The surface that the binder covers on small ribosomal subunit protein bS6 is made up of one face of a helix, the loop that follows it and the neighbouring β-strands. It mixes charged side chains with small nonpolar patches and exposed backbone. The binder is an antibody Fv, whose residues are marked heavy or light and numbered sequentially along each chain.

Target sequence: MSKQQRVRLYEGMYILKSTLGEEAHQKALERIFGIITAQGGEVKKLFDMGRRRLAYEIKENREGHYILIFFEAPSSGLIEINRENGFHEDLLRSMIITAEVVPEEISFKQLVQV

Starting design: VH: EVQLQQSGAELVKPGASVKLSCTASGFTFTRAFMHWVKQRPEQGLEWIGRIYLGNGQIKYDPKFQGKATITADTSSNSAYLQLSSLTSEDTAVYYCSRNEGAYPFAYWGQGTLVTVSA VL: DIQMTQSPSSLSASLGGKVTITCKASQDIGGVIAWYQHKPGKGPRLLIHYAKLLAPGIPSRFSGSGSGRDYSFSISNLEPEDIATYYCLQNSRTYTFGGGTKLEIK

Modelled complex:
């Protein structure tokens, strides 16, 4: 079995439009979950990091809603996960890296952002 | 119709081993986790372990390492739980369960009673 | 590992009433909790996942809420078919079921 098919833990930073109403925000999250699970993945933990100013304007937005998602998925599914994330119109940006553990808590120490 | 059908009740002696089966029908047997869960009335439900049906990757609860062995056979759409060195503590109903997309433990088998008796 | 403390262990309520069951996790589980109904002779039935999302086909009189370590599950407008044992499940860090709550309707 190729190492590319191994189920591994990932950490994804997701930046959603901050202008979404609560229902639209929830549907945007459900789509993110569905993109992961379509590849045989499983969401393990979500940290809501709140609304934060973007360092650069993205898709005409200067602010985003930052969400950190820890999830398991087969390594071979990451290409498709990233591709589908690119089609998600309410998702301004995502970045996925490997993770070693799902943390008990995340320190959201003060970030100098406006 | 999605269904998980488990093998029949088992009466076994202490020290022996038993192998339980769970056969899936009505869905694709890949890209999902199949779980095994133990139920004793006084302890409720306990997760034993899971197997990723796509590649056979397994994870166990530490309490069941050395006790339980989980396998699967995609050609027969079946998953298996083997319990070794049986004691009275292993007397329980054992369930197989599978996720469906984002829905954890979405489908459950009917359970298999294992009774360990001298 | 994560412990799940479910309360109460049993309760009794009237038809048409409302009940609430709680689960407290030993650490932050980020909303990754599900709720199940279990009747004798069958496997459990998924009601709610991700703390507050209804599973397909589950009526809206079932609800869930909470965040961090503290989660609640409620049934309103109780019906006779709601007699069952209810379990929470954290699936954030491996899998831990709560101790269960037996619901009786008087």

All the structures and effects described here are computed predictions, and none has been checked by experiment. Each round modifies the baseline, the best design so far, which is initially the starting design.

In round 1, with heavy R31M and heavy F33L in place, the binder is predicted to bind far more weakly. Both sites lie in CDR-H1, where the arginine grazes target A38, Q39 and G40 at the end of the helix and the phenylalanine rests against target V7. The variant gives up a charge and an aromatic ring, but it cannot be placed reliably on the target, so neither loss can be singled out.

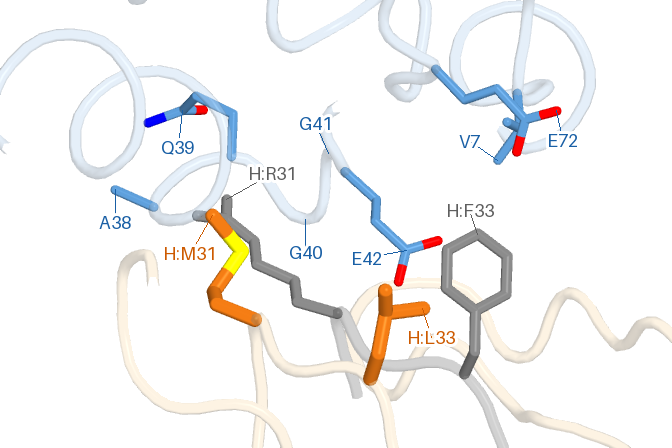
Heavy R31M and heavy F33L near target V7 and A38 to E42, with old side chains gray, new ones orange and target residues blue. The close-ups each come from a single predicted structure, whose polar contacts are dashed; only those that persist from model to model count as bonds in the text.

Under heavy F33K and light N91Y, in round 2, predicted affinity moves downward. Lysine brings a charge to a site facing nonpolar target V7, plausibly a poor exchange. Tyrosine enlarges a CDR-L3 residue whose backbone hydrogen-bonds to target K44. How the variant sits remains uncertain.

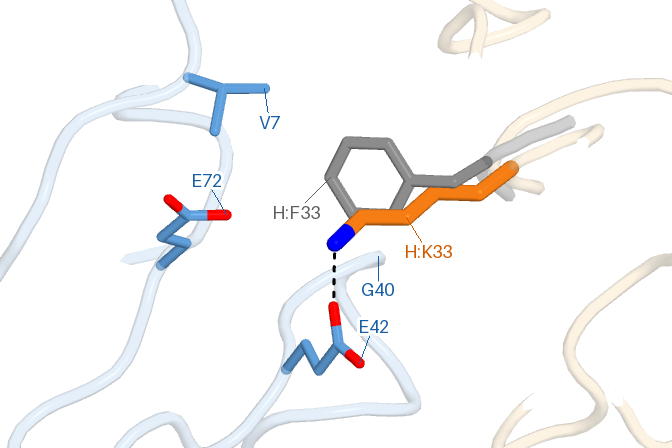
Heavy F33K with target V7, G40, E42 and E72.

When it comes to light N91W and light S92W, in round 3, modelled binding gets worse. Both original residues form hydrogen bonds with target K44. Adjacent tryptophans may be too bulky for this close polar approach, although there is no dependable model of the complex to confirm it.

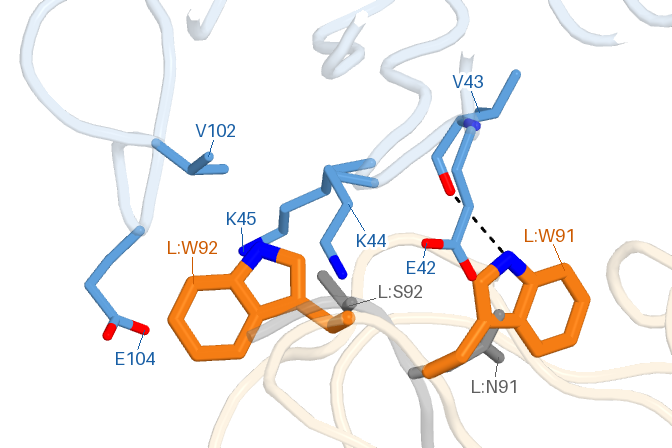
Light N91W and light S92W beside target E42 to K45.

With heavy R31Q and heavy G101S, in round 4, the binder is expected to bind less tightly. Glutamine removes the charge near the end of the target helix, while serine adds a side chain where CDR-H3 just reaches target T37. Neither original contact is substantial and the new arrangement is unresolved, so contacts do not explain the decline.

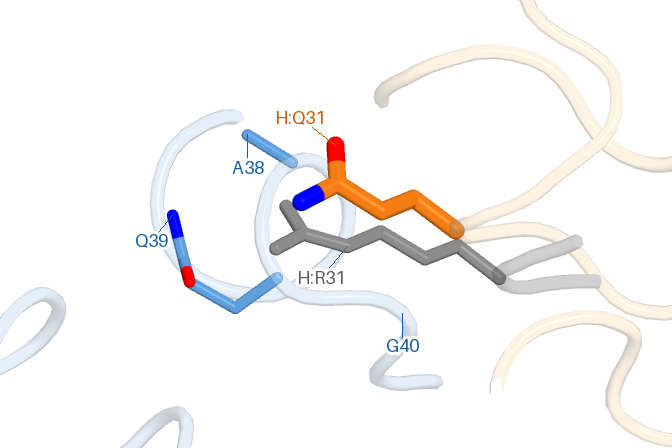
Heavy R31Q beside target A38, Q39 and G40.

In round 5, with light L53I and light N91D in place, the predictions point to weaker binding. The CDR-L2 leucine lies against target Q26 and E30, and isoleucine branches closer to the backbone, which could alter that fit. Aspartate adds a negative charge near both target K44 and target E42. Without a trustworthy placement, either change could be responsible.

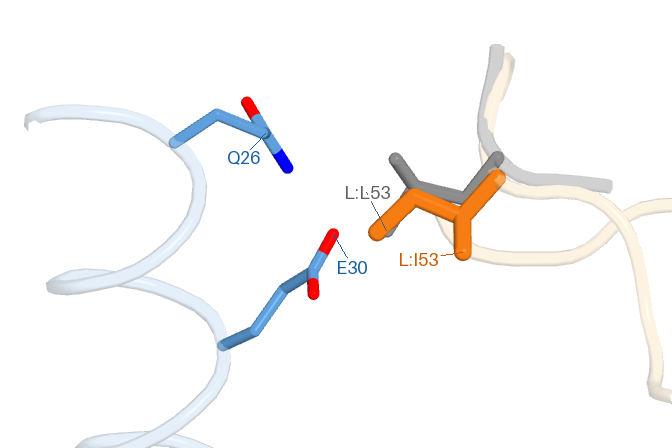
Light L53I with target Q26 and E30.

Under heavy R31K and heavy A102P, in round 6, computed affinity moves upward. The contacts hardly account for this: lysine skims target A38, Q39 and G40 as arginine does, and proline, like alanine, only brushes target T37. Lysine preserves the positive charge, and proline may stiffen CDR-H3 in a useful shape. Both substitutions enter the baseline.

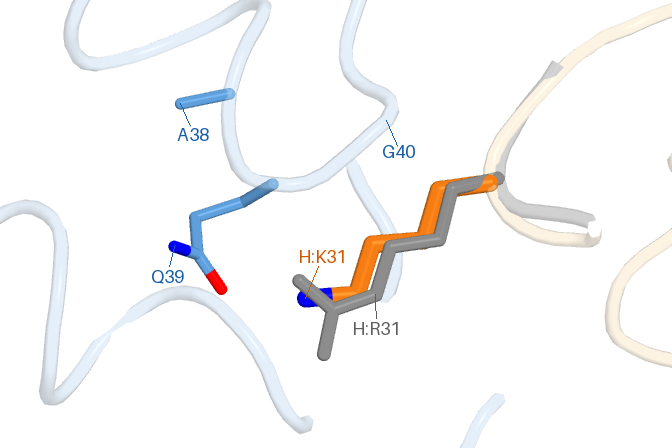
Heavy R31K beside target A38, Q39 and G40.

As for heavy G101D and light Y50L, in round 7, predicted binding gets much worse. The CDR-L2 tyrosine covers target F33 and V43, a nonpolar patch spanning helix and strand that leucine may fill less well. Aspartate adds bulk and charge beside target T37. No convincing bound arrangement emerges to separate these effects.

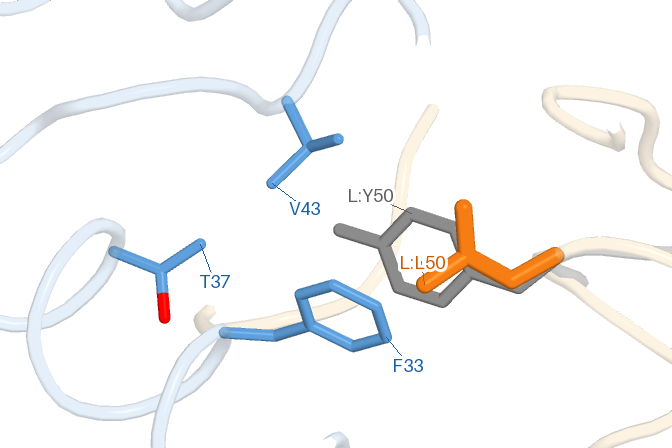
Light Y50L with target F33, T37 and V43.

With light G30V and light R93Q, in round 8, the binder is expected to hold the target less tightly. Valine in CDR-L1 turns a glancing contact into packing against target K45, L46 and F47. Glutamine in CDR-L3 keeps the hydrogen bond to the backbone of target V102, and its own backbone bonds to target K44. Target K45 gains a hydrogen bond from light Q27 but loses its packing with light D28. The added contacts evidently do not suffice, perhaps because valine strains the loop.

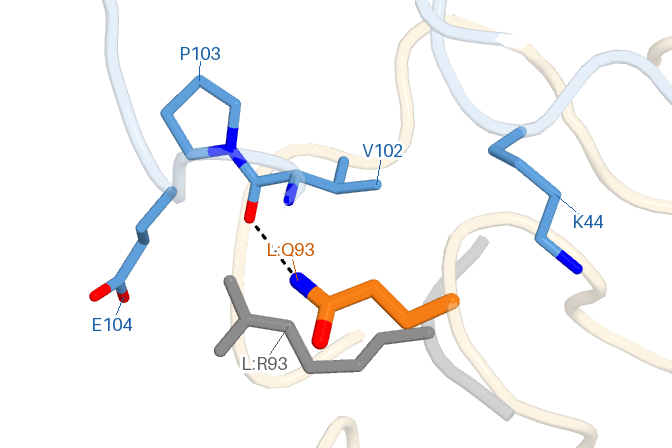
Light R93Q with target K44 and V102 to E104.

In round 9, with heavy G101I and light G30R in place, modelled binding is far weaker. The two glycines sit at the fringe of contact, the heavy one near target T37 and the light one near target K45 and L46. Isoleucine could crowd the helix and arginine could repel the lysine, but the variant's position is too uncertain to tell.

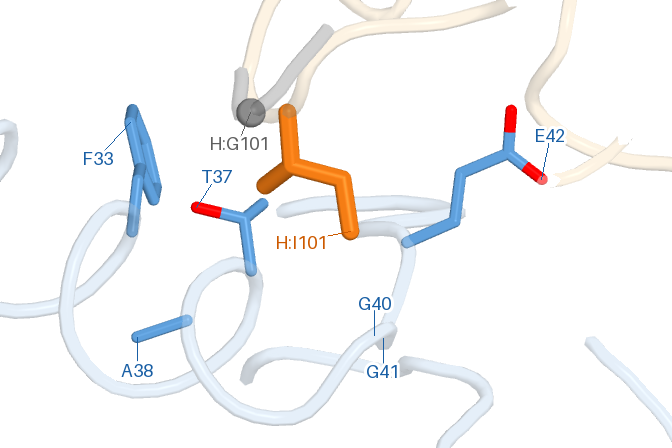
Heavy G101I, laid onto the earlier design's pose, near target F33, T37, A38 and E42.

Under heavy F33L and heavy G101M, in round 10, predicted affinity drops sharply. The ring that meets target V7 is removed, a long side chain appears beside target T37, and the complex cannot be modelled with confidence. Both designs containing heavy F33L fare very poorly, though neither isolates it.

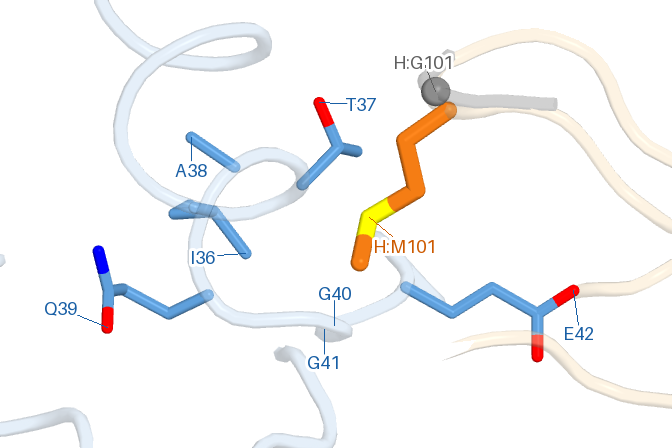
Heavy G101M, laid onto the earlier design's pose, beside target I36 to E42.

When it comes to heavy N55V and light G31L, in round 11, computed binding gets better. In CDR-H2, valine trades a hydrogen bond to the backbone of target Q5 for packing against that residue, suggesting that the bond is dispensable. The CDR-L1 leucine, like the glycine before it, makes no lasting target contact. Elsewhere, heavy N99 gains a hydrogen bond to target E42, so part of the benefit may be indirect. Both substitutions are carried forward.

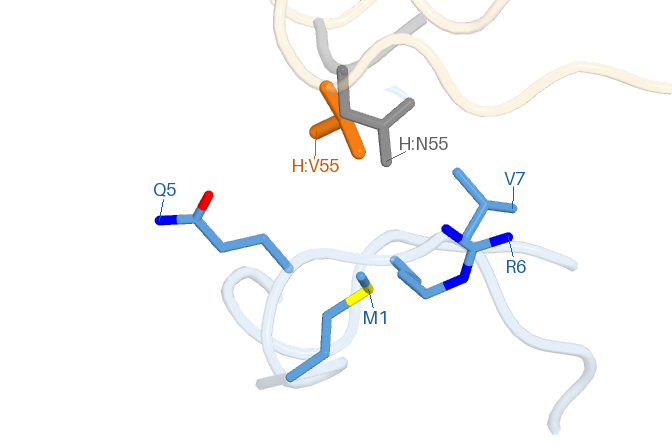
Heavy N55V with target M1, Q5, R6 and V7.

With heavy P104D and light Y50P, in round 12, the binder is expected to bind far less tightly. Where the CDR-H3 proline scarcely meets target E42, aspartate presses a like charge against it, and that glutamate's hydrogen bond passes from heavy N99 to light N91. Light P50 still touches target F33 but loses the tyrosine's contact with target V43. Repulsion and poorer nonpolar coverage are both plausible causes.

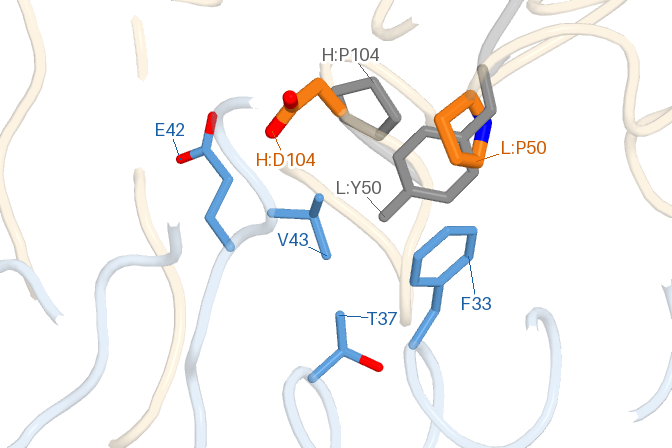
Light Y50P and heavy P104D with target F33, T37, E42 and V43.

In round 13, with heavy N99D and light L53W in place, the binder is predicted to bind more weakly. Tryptophan extends the leucine's contact with target E30 along the helix to target Q26, L29 and F33. In CDR-H3, however, aspartate replaces a hydrogen bond to target E42 with a nearby like charge, and heavy P102 loses its packing against target T37. Although light N91 picks up a bond to the glutamate, repulsion may outweigh the gains.

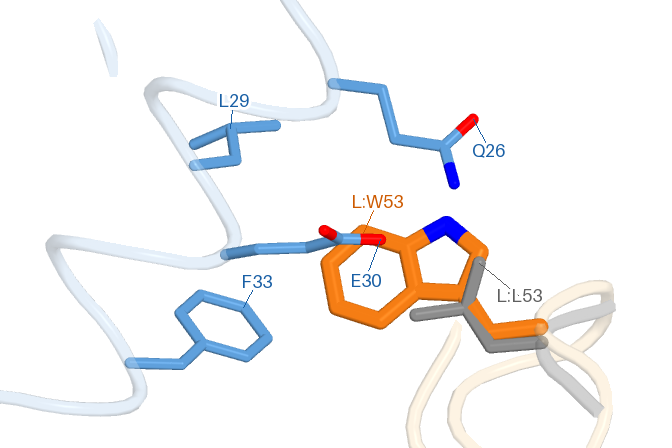
Light L53W with target Q26, L29, E30 and F33.

Under heavy G101L and heavy P104S, in round 14, modelled affinity falls steeply. The contacts alone do not explain this, since two marginal ones become firmer: leucine lies against target T37 and A38, and serine hydrogen-bonds to target E42. Glycine permits unusual backbone angles and proline restricts them, so replacing both may cost CDR-H3 its preferred shape.

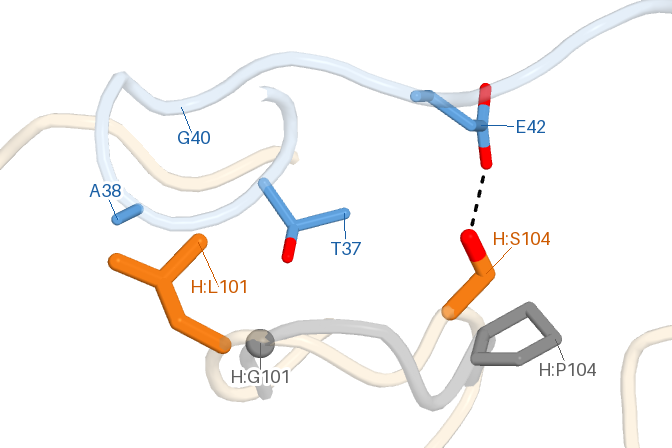
Heavy G101L and heavy P104S with target T37, A38, G40 and E42.

As for heavy G101E and light S92H, in round 15, predicted binding gets far worse. Histidine replaces the small serine that bonds to the backbone of target K44, and glutamate replaces the glycine beside target T37. The new contacts cannot be established. Still, polar, nonpolar and acidic replacements of heavy G101 all accompany losses, which suggests a need for glycine even though each comes with a second substitution.

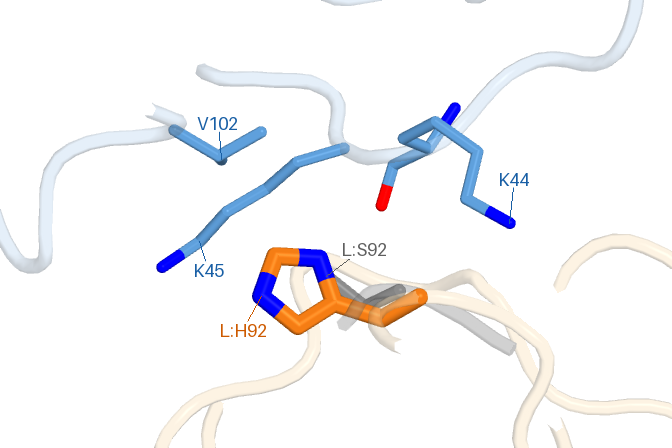
Light S92H with target K44, K45 and V102.

With heavy F33R and heavy N99Y, in round 16, the binder is expected to bind less tightly. Arginine gives up the ring's contact with target V7 for a salt bridge to target E42 and a hydrogen bond to the backbone of target G41. Tyrosine loses the asparagine's bond to target E42, heavy Q57 loses its bond to target V7, and heavy P102 moves along the helix. The new salt bridge apparently does not repay this rearrangement.

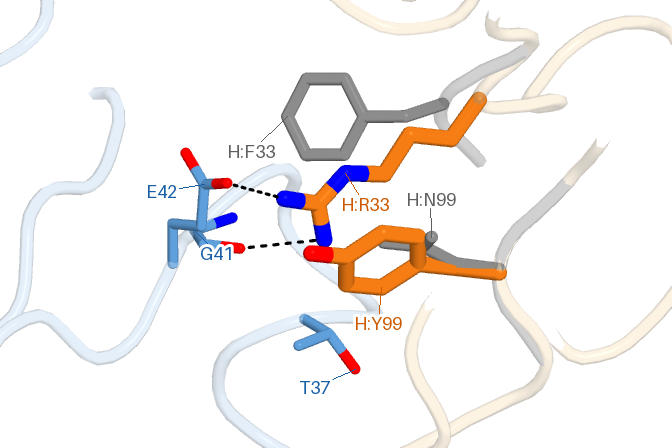
Heavy F33R and heavy N99Y near target T37, G41 and E42, with the old binder laid onto the new pose.

In round 17, with light L53W and light S92D in place, predicted binding is about the same. Tryptophan again spreads along the helix, while aspartate forms a salt bridge with target K45 and bonds through its backbone to target K44. Heavy Y52 and light N91 gain hydrogen bonds, but target E42 loses its links to heavy R50 and heavy N99, and light D28 its packing against target K45. Gains and losses seem to cancel, and the baseline stays.

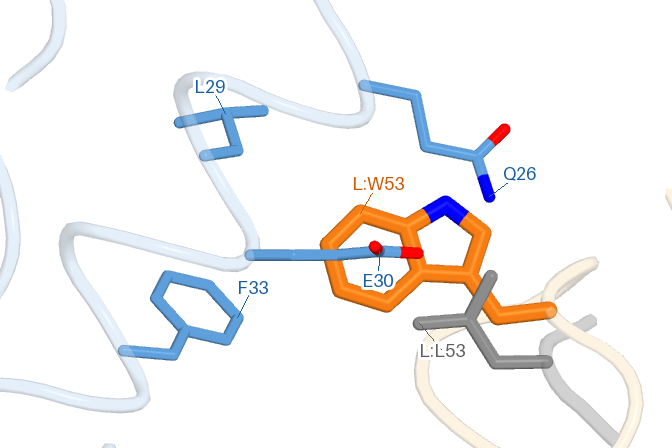
Light L53W beside target Q26, L29, E30 and F33.

Under heavy Q57R and heavy I58T, in round 18, predicted affinity moves strongly upward. In CDR-H2, glutamine contacts target R6 and V7 and bonds to the latter's backbone. Arginine stays against target V7 but bonds to the backbone of target G40, a role suited to its reach and its hydrogen-bond donors. Neither residue at heavy position 58 keeps a steady target contact. The binder shifts, moving heavy F33 from target V7 onto target G40, G41 and E42. Heavy R50 loses its salt bridge with target E72 but escapes the like charge of target K44. This reseating may underlie the gain, which belongs to the pair, and both substitutions are kept.

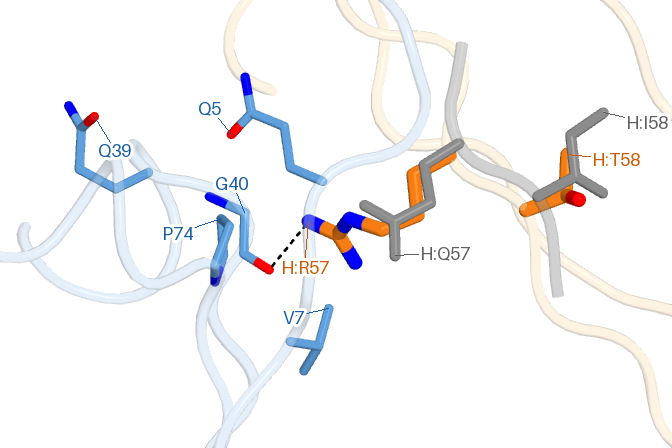
Heavy Q57R and heavy I58T near target Q5, V7, Q39, G40 and P74, with the old binder laid onto the new pose.

The best design overall carries heavy R31K, N55V, Q57R, I58T and A102P together with light G31L. Its interface is modelled with confidence, and it is predicted to bind far better than the starting design.

Final design: VH: EVQLQQSGAELVKPGASVKLSCTASGFTFTKAFMHWVKQRPEQGLEWIGRIYLGVGRTKYDPKFQGKATITADTSSNSAYLQLSSLTSEDTAVYYCSRNEGPYPFAYWGQGTLVTVSA VL: DIQMTQSPSSLSASLGGKVTITCKASQDIGLVIAWYQHKPGKGPRLLIHYAKLLAPGIPSRFSGSGSGRDYSFSISNLEPEDIATYYCLQNSRTYTFGGGTKLEIK

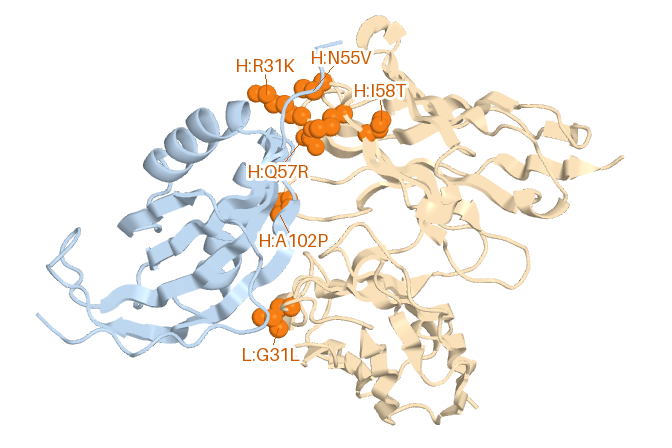
The whole final complex, with the target pale blue, the binder pale orange and side chains that differ from the start as orange spheres.

Taken together, the predictions favor a binder that meets the target's strands with complementary charges and hydrogen bonds. Heavy R50 and light Y95 engage target E42, heavy K59 pairs with target E72, and light D28 pairs with target K45. The small residues light S92 and light G30 bond to the backbone of target K44 and L46, respectively. Around target G40, the favored side chains are aromatic at heavy positions 33 and 52, with arginine at heavy 57 accompanied by threonine at heavy 58.

The nonpolar patch of target F33, V43 and L46 appears to suit the ring of light Y50, assisted in the final complex by light L31. Along the helix, heavy P102 supplies compact packing, while heavy Y103 and light H49 hydrogen-bond to target E30.

The predictions disfavor any replacement of heavy G101, acidic residues near target E42 at heavy 99 or 104, bulky or acidic residues at light 91, and loss of the rings of heavy F33 or light Y50. These preferences are inferred from paired substitutions. Extra contact alone does not reliably improve predicted binding, and preserving loop shape and the polar partners of target E42 appears to matter more.